Designing a minibinder against a Pseudoalteromonas DUF4402 domain-containing protein

Target sequence: MKKMSLTALFISSLALSGQAIADDFMITKEKQPSRMLVLSSAGGLSTTEFSVLNIDLSDIPYGSKTGTITGVSYTSAGYADPSNETVELCFSRAYSTAPFKCIEINPNDSGNTATFNGEAFKAGISASIVHRVEATGNFHYAEPSRKESITFHYSTY

Starting binder: SEAEDFKKVLKIHLKAQAGDYAKNKKLTRKYLKAAKKYKKKYKDNELFVMVAQGAIDQLETDLQ

This is the structural model for those sequences.
């Protein structure tokens, strides 16, 4: 049994407390994106929304269901030749009907961004992956190459 | 008329593709039902069916 003096307890508590309360968490959402109807003159658009719901947090301790974003990881699909496709990753704050900020990402790619770091993590936030495909003059369906995913990384302190 | 209804289903389609309904499950279900109704009403019009089905596909994804 290790007994700590008042000073040693204070120093050890700071080191151990910092270590013991520094918790990092992640929530991953995966979805099959919709096939896209590409209009003859307007082109195509597809948006996949990844919302953090209360059910997604069911296995997280109650004291750790909120925090601060420390990263957002993504896996994007592709609908067309990369030269004809633009992809954005967007983040929406809780209670917001519109994205707070979007960044351009590549189709058929996996990556991480620090762009949204510092935003609040809680149920009600969301990310979206938005695909735009250039028109070809004919109506057609474009198929997504794969499922898409978003991982919200957050810290409780 | 069919022309007026096409404008309505195309609007549903375009707004669905933009994600305009995805955060409001009540609206998503409302417009999914409307798109299915249009698909059935105009089942013999291939373009109408394509536009309606495109809306259905996106709105069903939004509900998952």
């Amino acid at each position: 049994m290790k007994k700590m003096s008042l000073t040693a307890l204070f120093i050890s508590s700071l080191a151990l407390s910092g270590q013991a309360i520094a918790d990092d968490f992640m929530i991953t959402k995966e979805k099959q994106p919709s096939r896209m109807l590409v209009l003859s003159s307007a082109g195509g658009l597809s948006t996949t929304e990844f919302s953090v719901l209360n059910i997604d947090l069911s296995d997280i301790p109650y004291g750790s269901k909120t925090g601060t974003i420390t990263g957002v990881s993504y896996t994007s699909a592709g609908y067309a030749d990369p030269s004809n496709e633009t992809v954005e990753l967007c983040f929406s704050r809780a209670y917001s009907t519109a994205p707070f900020k979007c960044i351009e990402i590549n189709p058929n790619d996996s990556g991480n961004t620090a762009t949204f770091n510092g935003e609040a993590f809680k149920a009600g936030i969301s990310a979206s992956i938005v695909h735009r495909v250039e028109a070809t003059g004919n109506f057609h369906y474009a198929e997504p190459s794969r499922k898409e995913s978003i991982t919200f990384h957050y810290s409780t302190y | 008329s069919e022309a007026e209804d096409f404008k309505k289903v195309l609007k549903i389609h375009l707004k669905a593709q933009a994600g305009d309904y995805a955060k409001n499950k009540k609206l998503t279900r409302k417009y999914l039902k409307a798109a299915k109704k249009y698909k059935k009403k105009y089942k013999d019009n291939e373009l109408f069916v394509m536009v309606a089905q495109g809306a259905i596909d996106q709105l069903e994804t939004d509900l998952q």

Every structure and outcome here is a computed prediction, and none has been tested by experiment.

1. What does L47K, in helix 3, do to the starting binder? Result: predicted affinity increases greatly, and this design becomes the template, the running best on which edits are made. Lysine lies against target Phe139 just as leucine did, so that contact does not explain the gain. Elsewhere, binder His13 gains packing and a hydrogen bond with target Tyr141, and binder Leu14 reaches target Leu37, while binder Asp57 loses its salt bridge to target Arg35.

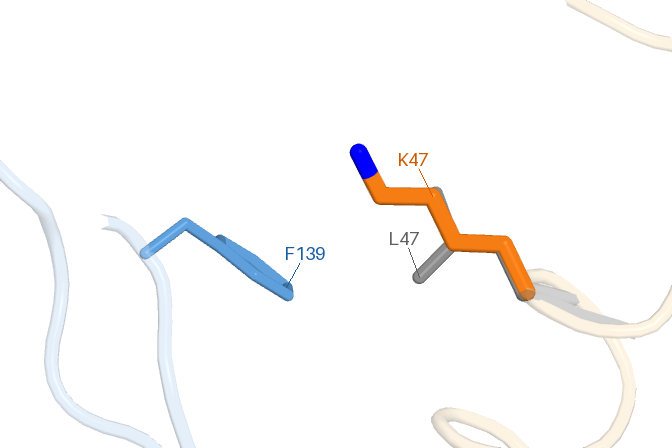
L47K beside target Phe139, with the old binder laid onto the new pose; in close-ups the old side chain is gray, the new one orange and target residues blue. Dashes in these pictures mark polar contacts in a single prediction; the text follows the consensus of the predictions, so the two can differ.

2. How does K23S fare in the binder loop after helix 1? Result: it ranks far lower. Lys23 rested against target Glu49 and Thr97 and hydrogen-bonded to Ser92 and the Ser96 backbone. Serine keeps only a backbone hydrogen bond to Glu49, probably because it is too short to span the site.

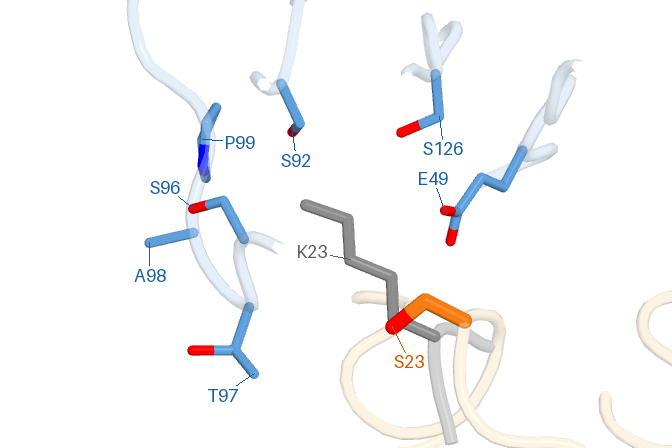
K23S with target Glu49, Ser92, Ser96 and Thr97.

3. What about K23R at the same position? Result: the edit is predicted to be harmless, ranking about level, and the template keeps lysine. Arginine gives up the bonds to target Ser92 and Ser96, but forms a salt bridge with Glu49 and a hydrogen bond to the Thr97 backbone. A long, positive side chain seems to matter more than its exact partners.

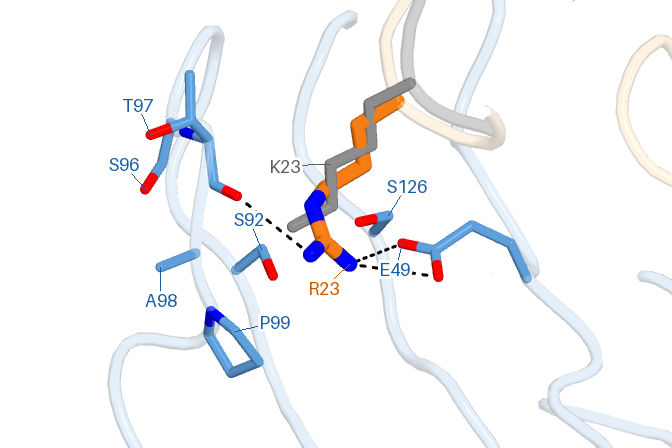
K23R with target Glu49, Ser92, Ser96 and Thr97.

4. And K23L? Result: the binder is much less likely to bind, by the model. Leucine preserves lysine's packing against target Glu49 and Thr97, but has no charge and cannot donate side-chain hydrogen bonds. Packing alone is apparently not enough in this polar patch.

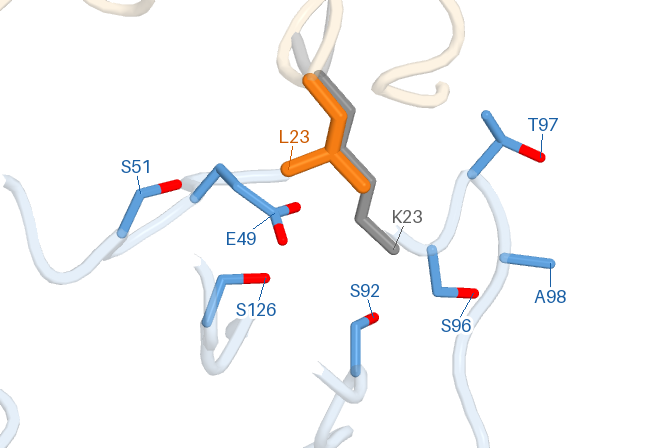
K23L with target Glu49, Ser92, Ser96 and Thr97.

5. What happens with Q64Y, at the binder's C-terminus? Result: predicted affinity decreases. The backbone of Gln64 hydrogen-bonded to target Lys31, whereas tyrosine only grazes that residue. The ring finds little to lie against, and a new contact between binder Met50 and target Phe139 evidently does not compensate.

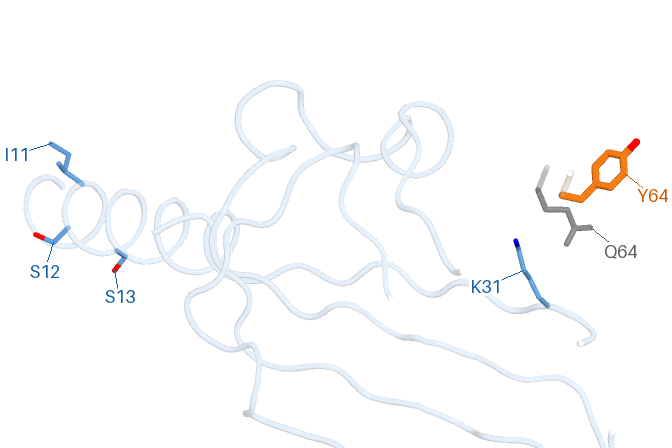
Q64Y with target Lys31 and Ile11 to Ser13.

6. Back in helix 3, what does K47I do? Result: it is predicted to be harmful. Isoleucine still touches target Phe139, but the contacts that binder His13 and Leu14 gained in trial 1 vanish, and the Asp57 salt bridge returns. Lysine may favor a different seating of the binder than leucine or isoleucine does.

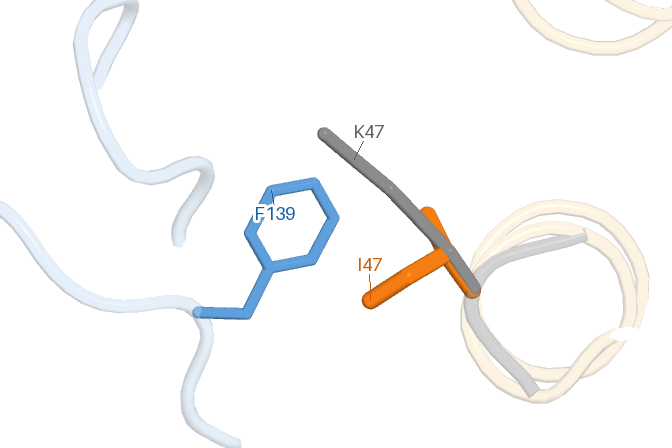
K47I beside target Phe139, with the old binder laid onto the new pose.

7. How does T61W, late in helix 3, compare? Result: it ranks far lower. Thr61 leaned against target Lys31 and bonded to it through the binder backbone. With tryptophan the model cannot place the binder reliably, perhaps because the large ring has no room beside this target loop.

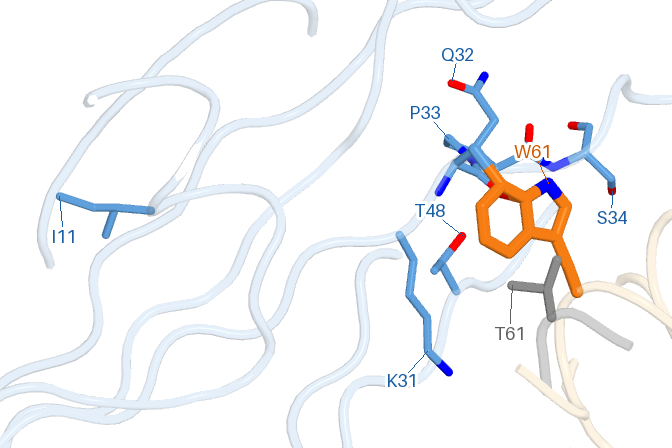
T61W with target Lys31, Gln32, Pro33 and Ser34.

8. What if M50I and V51L in helix 3 come together with Q64M at the terminus? Result: predicted affinity falls sharply. In the template, Met50 lies against target Tyr141 and makes a backbone hydrogen bond to it, Val51 skims Phe139 and Tyr141, and Gln64 bonds to Lys31. The variant has no dependable pose, and no single edit can be blamed.

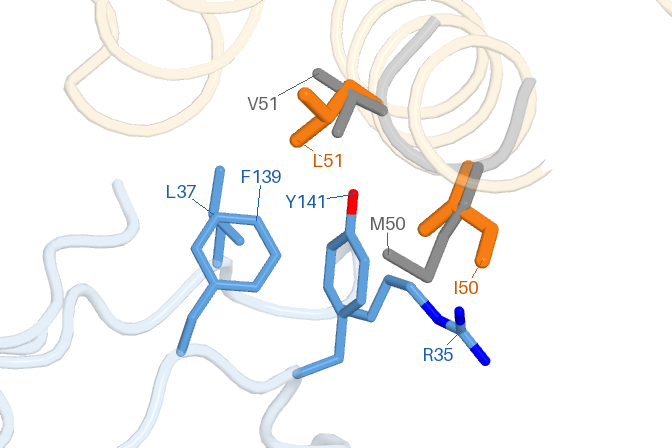
M50I and V51L near target Phe139 and Tyr141, with the variant laid onto the earlier design's pose.

9. What does T61N do in helix 3? Result: it is predicted to be helpful and enters the template. Asparagine keeps the backbone hydrogen bond to target Lys31 and trades threonine's packing there for a hydrogen bond to the Gln32 backbone. A compact amide seems well suited to the exposed backbone of this loop.

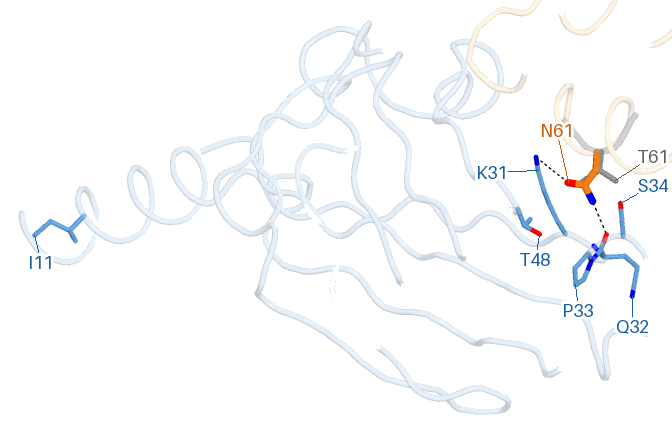
T61N with target Lys31, Gln32, Pro33 and Ser34.

10. How does D57E, one helical turn earlier, fare? Result: it ranks lower. Asp57 only brushed target Ser34, while Glu57 makes a backbone hydrogen bond to it and a salt bridge with Arg35. These contacts do not explain the decline, a reminder that an added salt bridge need not improve a design.

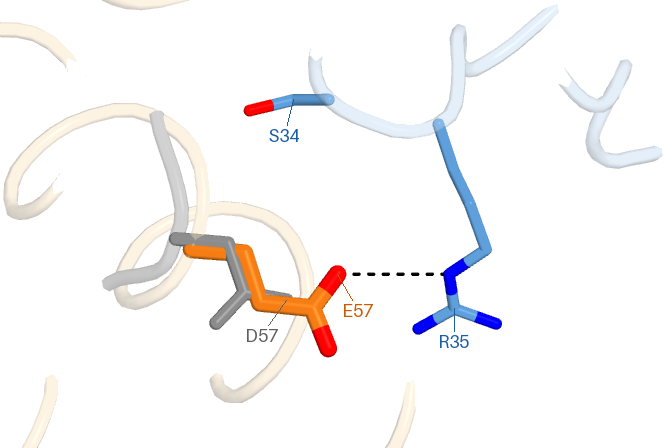
D57E with target Ser34 and Arg35.

11. What follows from Q17H in helix 1? Result: binding becomes less likely, by the model. Gln17 hydrogen-bonded to the backbones of target Leu37 and Leu45 and nestled against both. Histidine holds on to Leu45 and keeps the backbone bonds to Thr47, but loses Leu37. Glutamine's flexible amide probably bridges the two strand residues better than a rigid ring can.

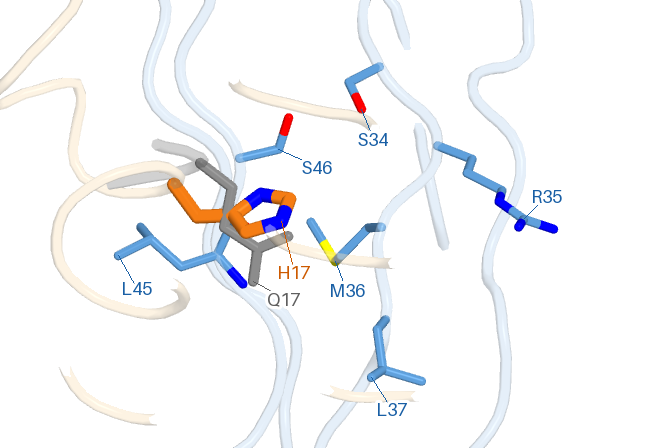
Q17H with target Leu37, Leu45 and their neighbors.

12. What do H13L in helix 1, A22S in the loop and D62Y in helix 3 do together? Result: predicted affinity increases greatly, and all three enter the template. Leu13 gives up histidine's contacts with target Tyr141 and sits against Leu37 and Leu39, a hydrophobic match. Ser22 keeps alanine's packing with target Glu49 and adds a hydrogen bond. Tyr62 rests on target Thr47, where aspartate hardly reached Lys31. Each change is plausible, but none was tried alone, so the credit belongs to the set.

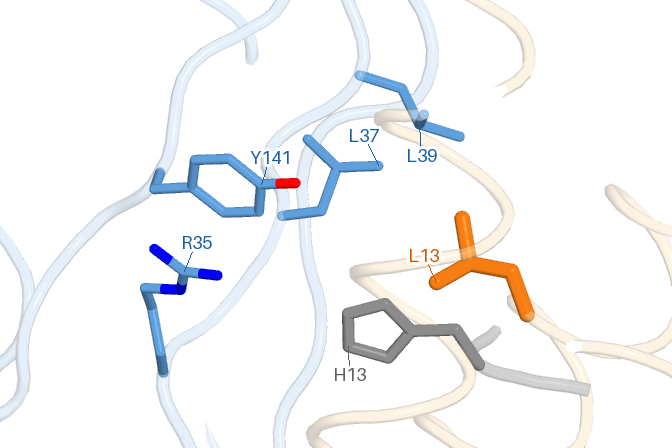
H13L with target Arg35, Leu37, Leu39 and Tyr141.

13. What about A18Q, at the end of helix 1? Result: the ranking is essentially unchanged, and the template keeps alanine. Both side chains make only glancing contact with target Leu45 and Thr47, which suggests that this position lies at the rim of the interface.

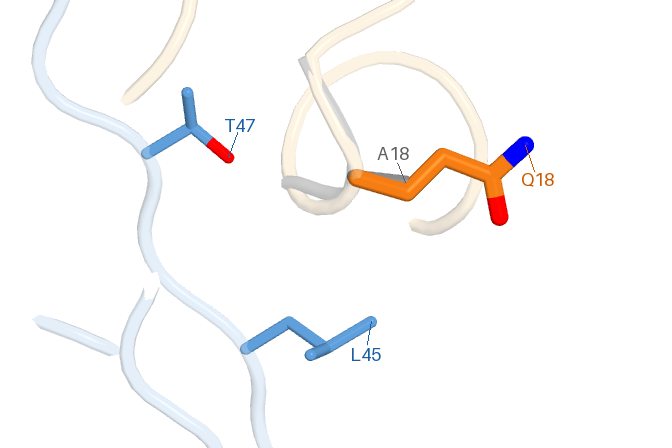
A18Q with target Leu45 and Thr47.

14. How does the binder take Q17K in helix 1 with K47V and Q53S in helix 3? Result: the combination is predicted to be very harmful. It replaces the amide bonded to target Leu37 and Leu45, the lysine beside Phe139, and a glutamine at the fringe of Arg35 and Tyr141. No reliable pose emerges. Trials 6 and 11 make the first two edits suspects, without isolating either.

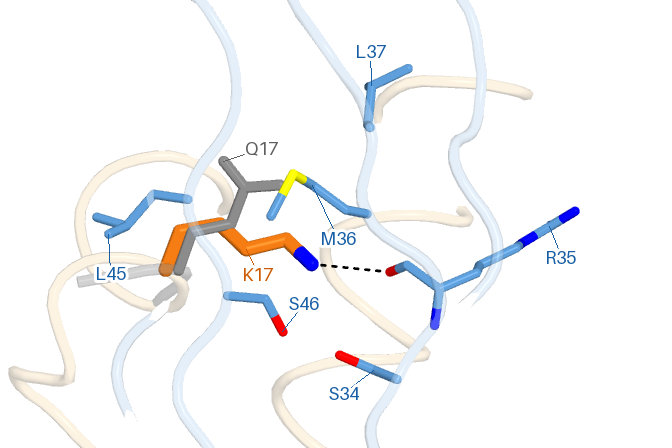
Q17K with target Leu37, Leu45 and their neighbors.

15. What of M50S, V51T and Q58L, all in helix 3? Result: the design ranks far lower, and its placement is uncertain. In the template, Met50 and Val51 cover target Phe139, Met50 also meets Tyr141, and the Gln58 side chain bonds to the Thr47 backbone. The edits put polar groups by aromatic rings and remove a hydrogen-bonding amide, and either mismatch could contribute.

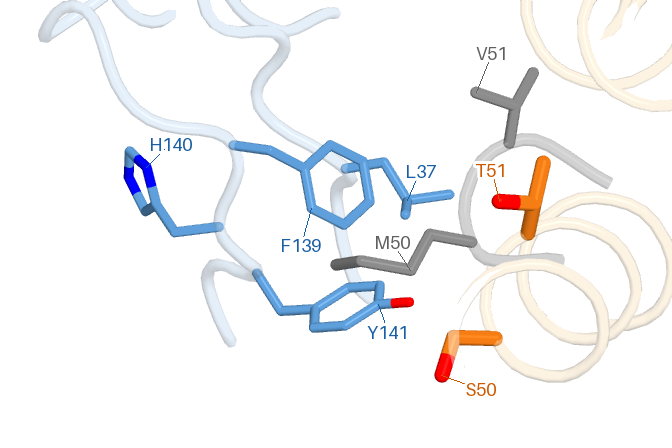
M50S and V51T with target Leu37, Phe139, His140 and Tyr141.

16. What happens when L13I and Q17F in helix 1 join M50P in helix 3? Result: the binder is far less likely to bind, by the model, which finds no convincing pose. Isoleucine reshapes the side chain that met target Leu37 and Leu39, phenylalanine cannot make Gln17's side-chain hydrogen bonds, and proline may distort the helix facing Phe139 and Tyr141. Their separate effects are unknown.

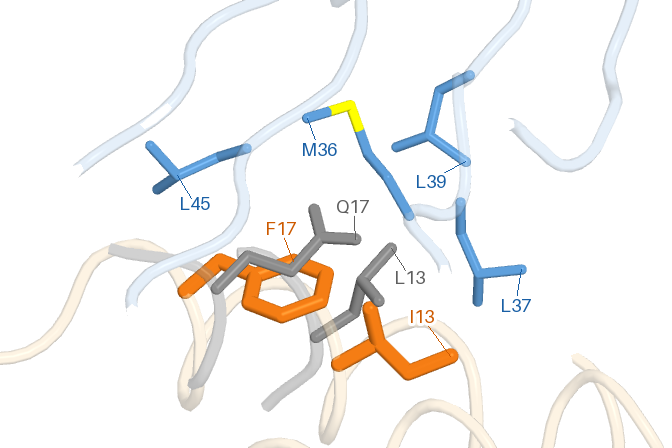
Q17F and L13I with target Met36, Leu37, Leu39 and Leu45.

17. How does K23F fare in the loop? Result: predicted affinity decreases. Phenylalanine lies against target Ser92 and Thr97 but loses lysine's contact with Glu49 and its hydrogen bonds to Ser92 and Ser96. Binder Ser22 also loses its bond to Glu49. As with leucine, hydrophobic bulk seems a poor substitute for a charged tip.

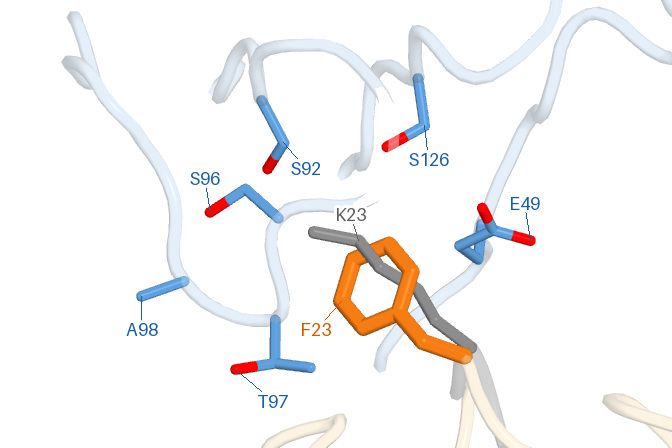
K23F with target Glu49, Ser92, Ser96 and Thr97.

The best design overall comes from trial 12 and carries H13L, A22S, L47K, T61N and D62Y. It ranks far higher than the starting binder, and its interface is predicted with confidence.

Final binder: SEAEDFKKVLKILLKAQAGDYSKNKKLTRKYLKAAKKYKKKYKDNEKFVMVAQGAIDQLENYLQ

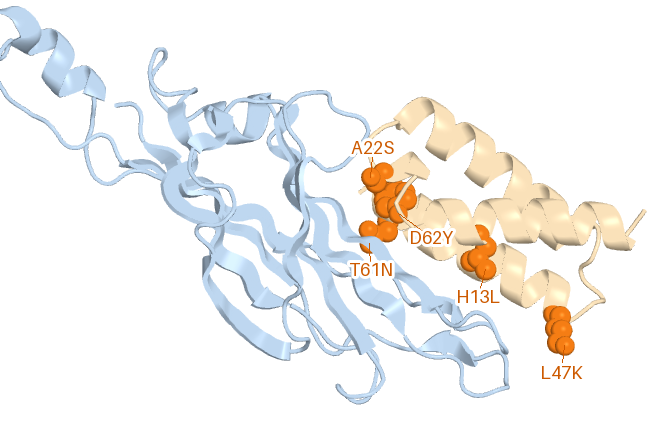
The whole final complex, with the target pale blue, the binder pale orange and the side chains that differ from the start as orange spheres.

What does this target want from a binder? In helix 1, the predictions favor glutamine at position 17, bonding to the backbones of target Leu37 and Leu45. In the loop they favor a long, positive side chain at 23, lysine or arginine, beside target Glu49. In helix 3 they favor lysine at 47 near target Phe139, aspartate over glutamate at 57 by Arg35, and asparagine at 61 for the Gln32 backbone.

Binder Leu13 against target Leu37 and Leu39, Ser22 at Glu49 and Tyr62 on Thr47 are favored as a group. The best model also keeps hydrophobic Met50 and Val51 on the aromatic patch of target Phe139 and Tyr141, and the Gln58 amide at Thr47, though these were only changed in combinations. The predictions argue against short or hydrophobic side chains at binder position 23, leucine or isoleucine at 47, histidine at 17, and bulky rings at 61 or 64.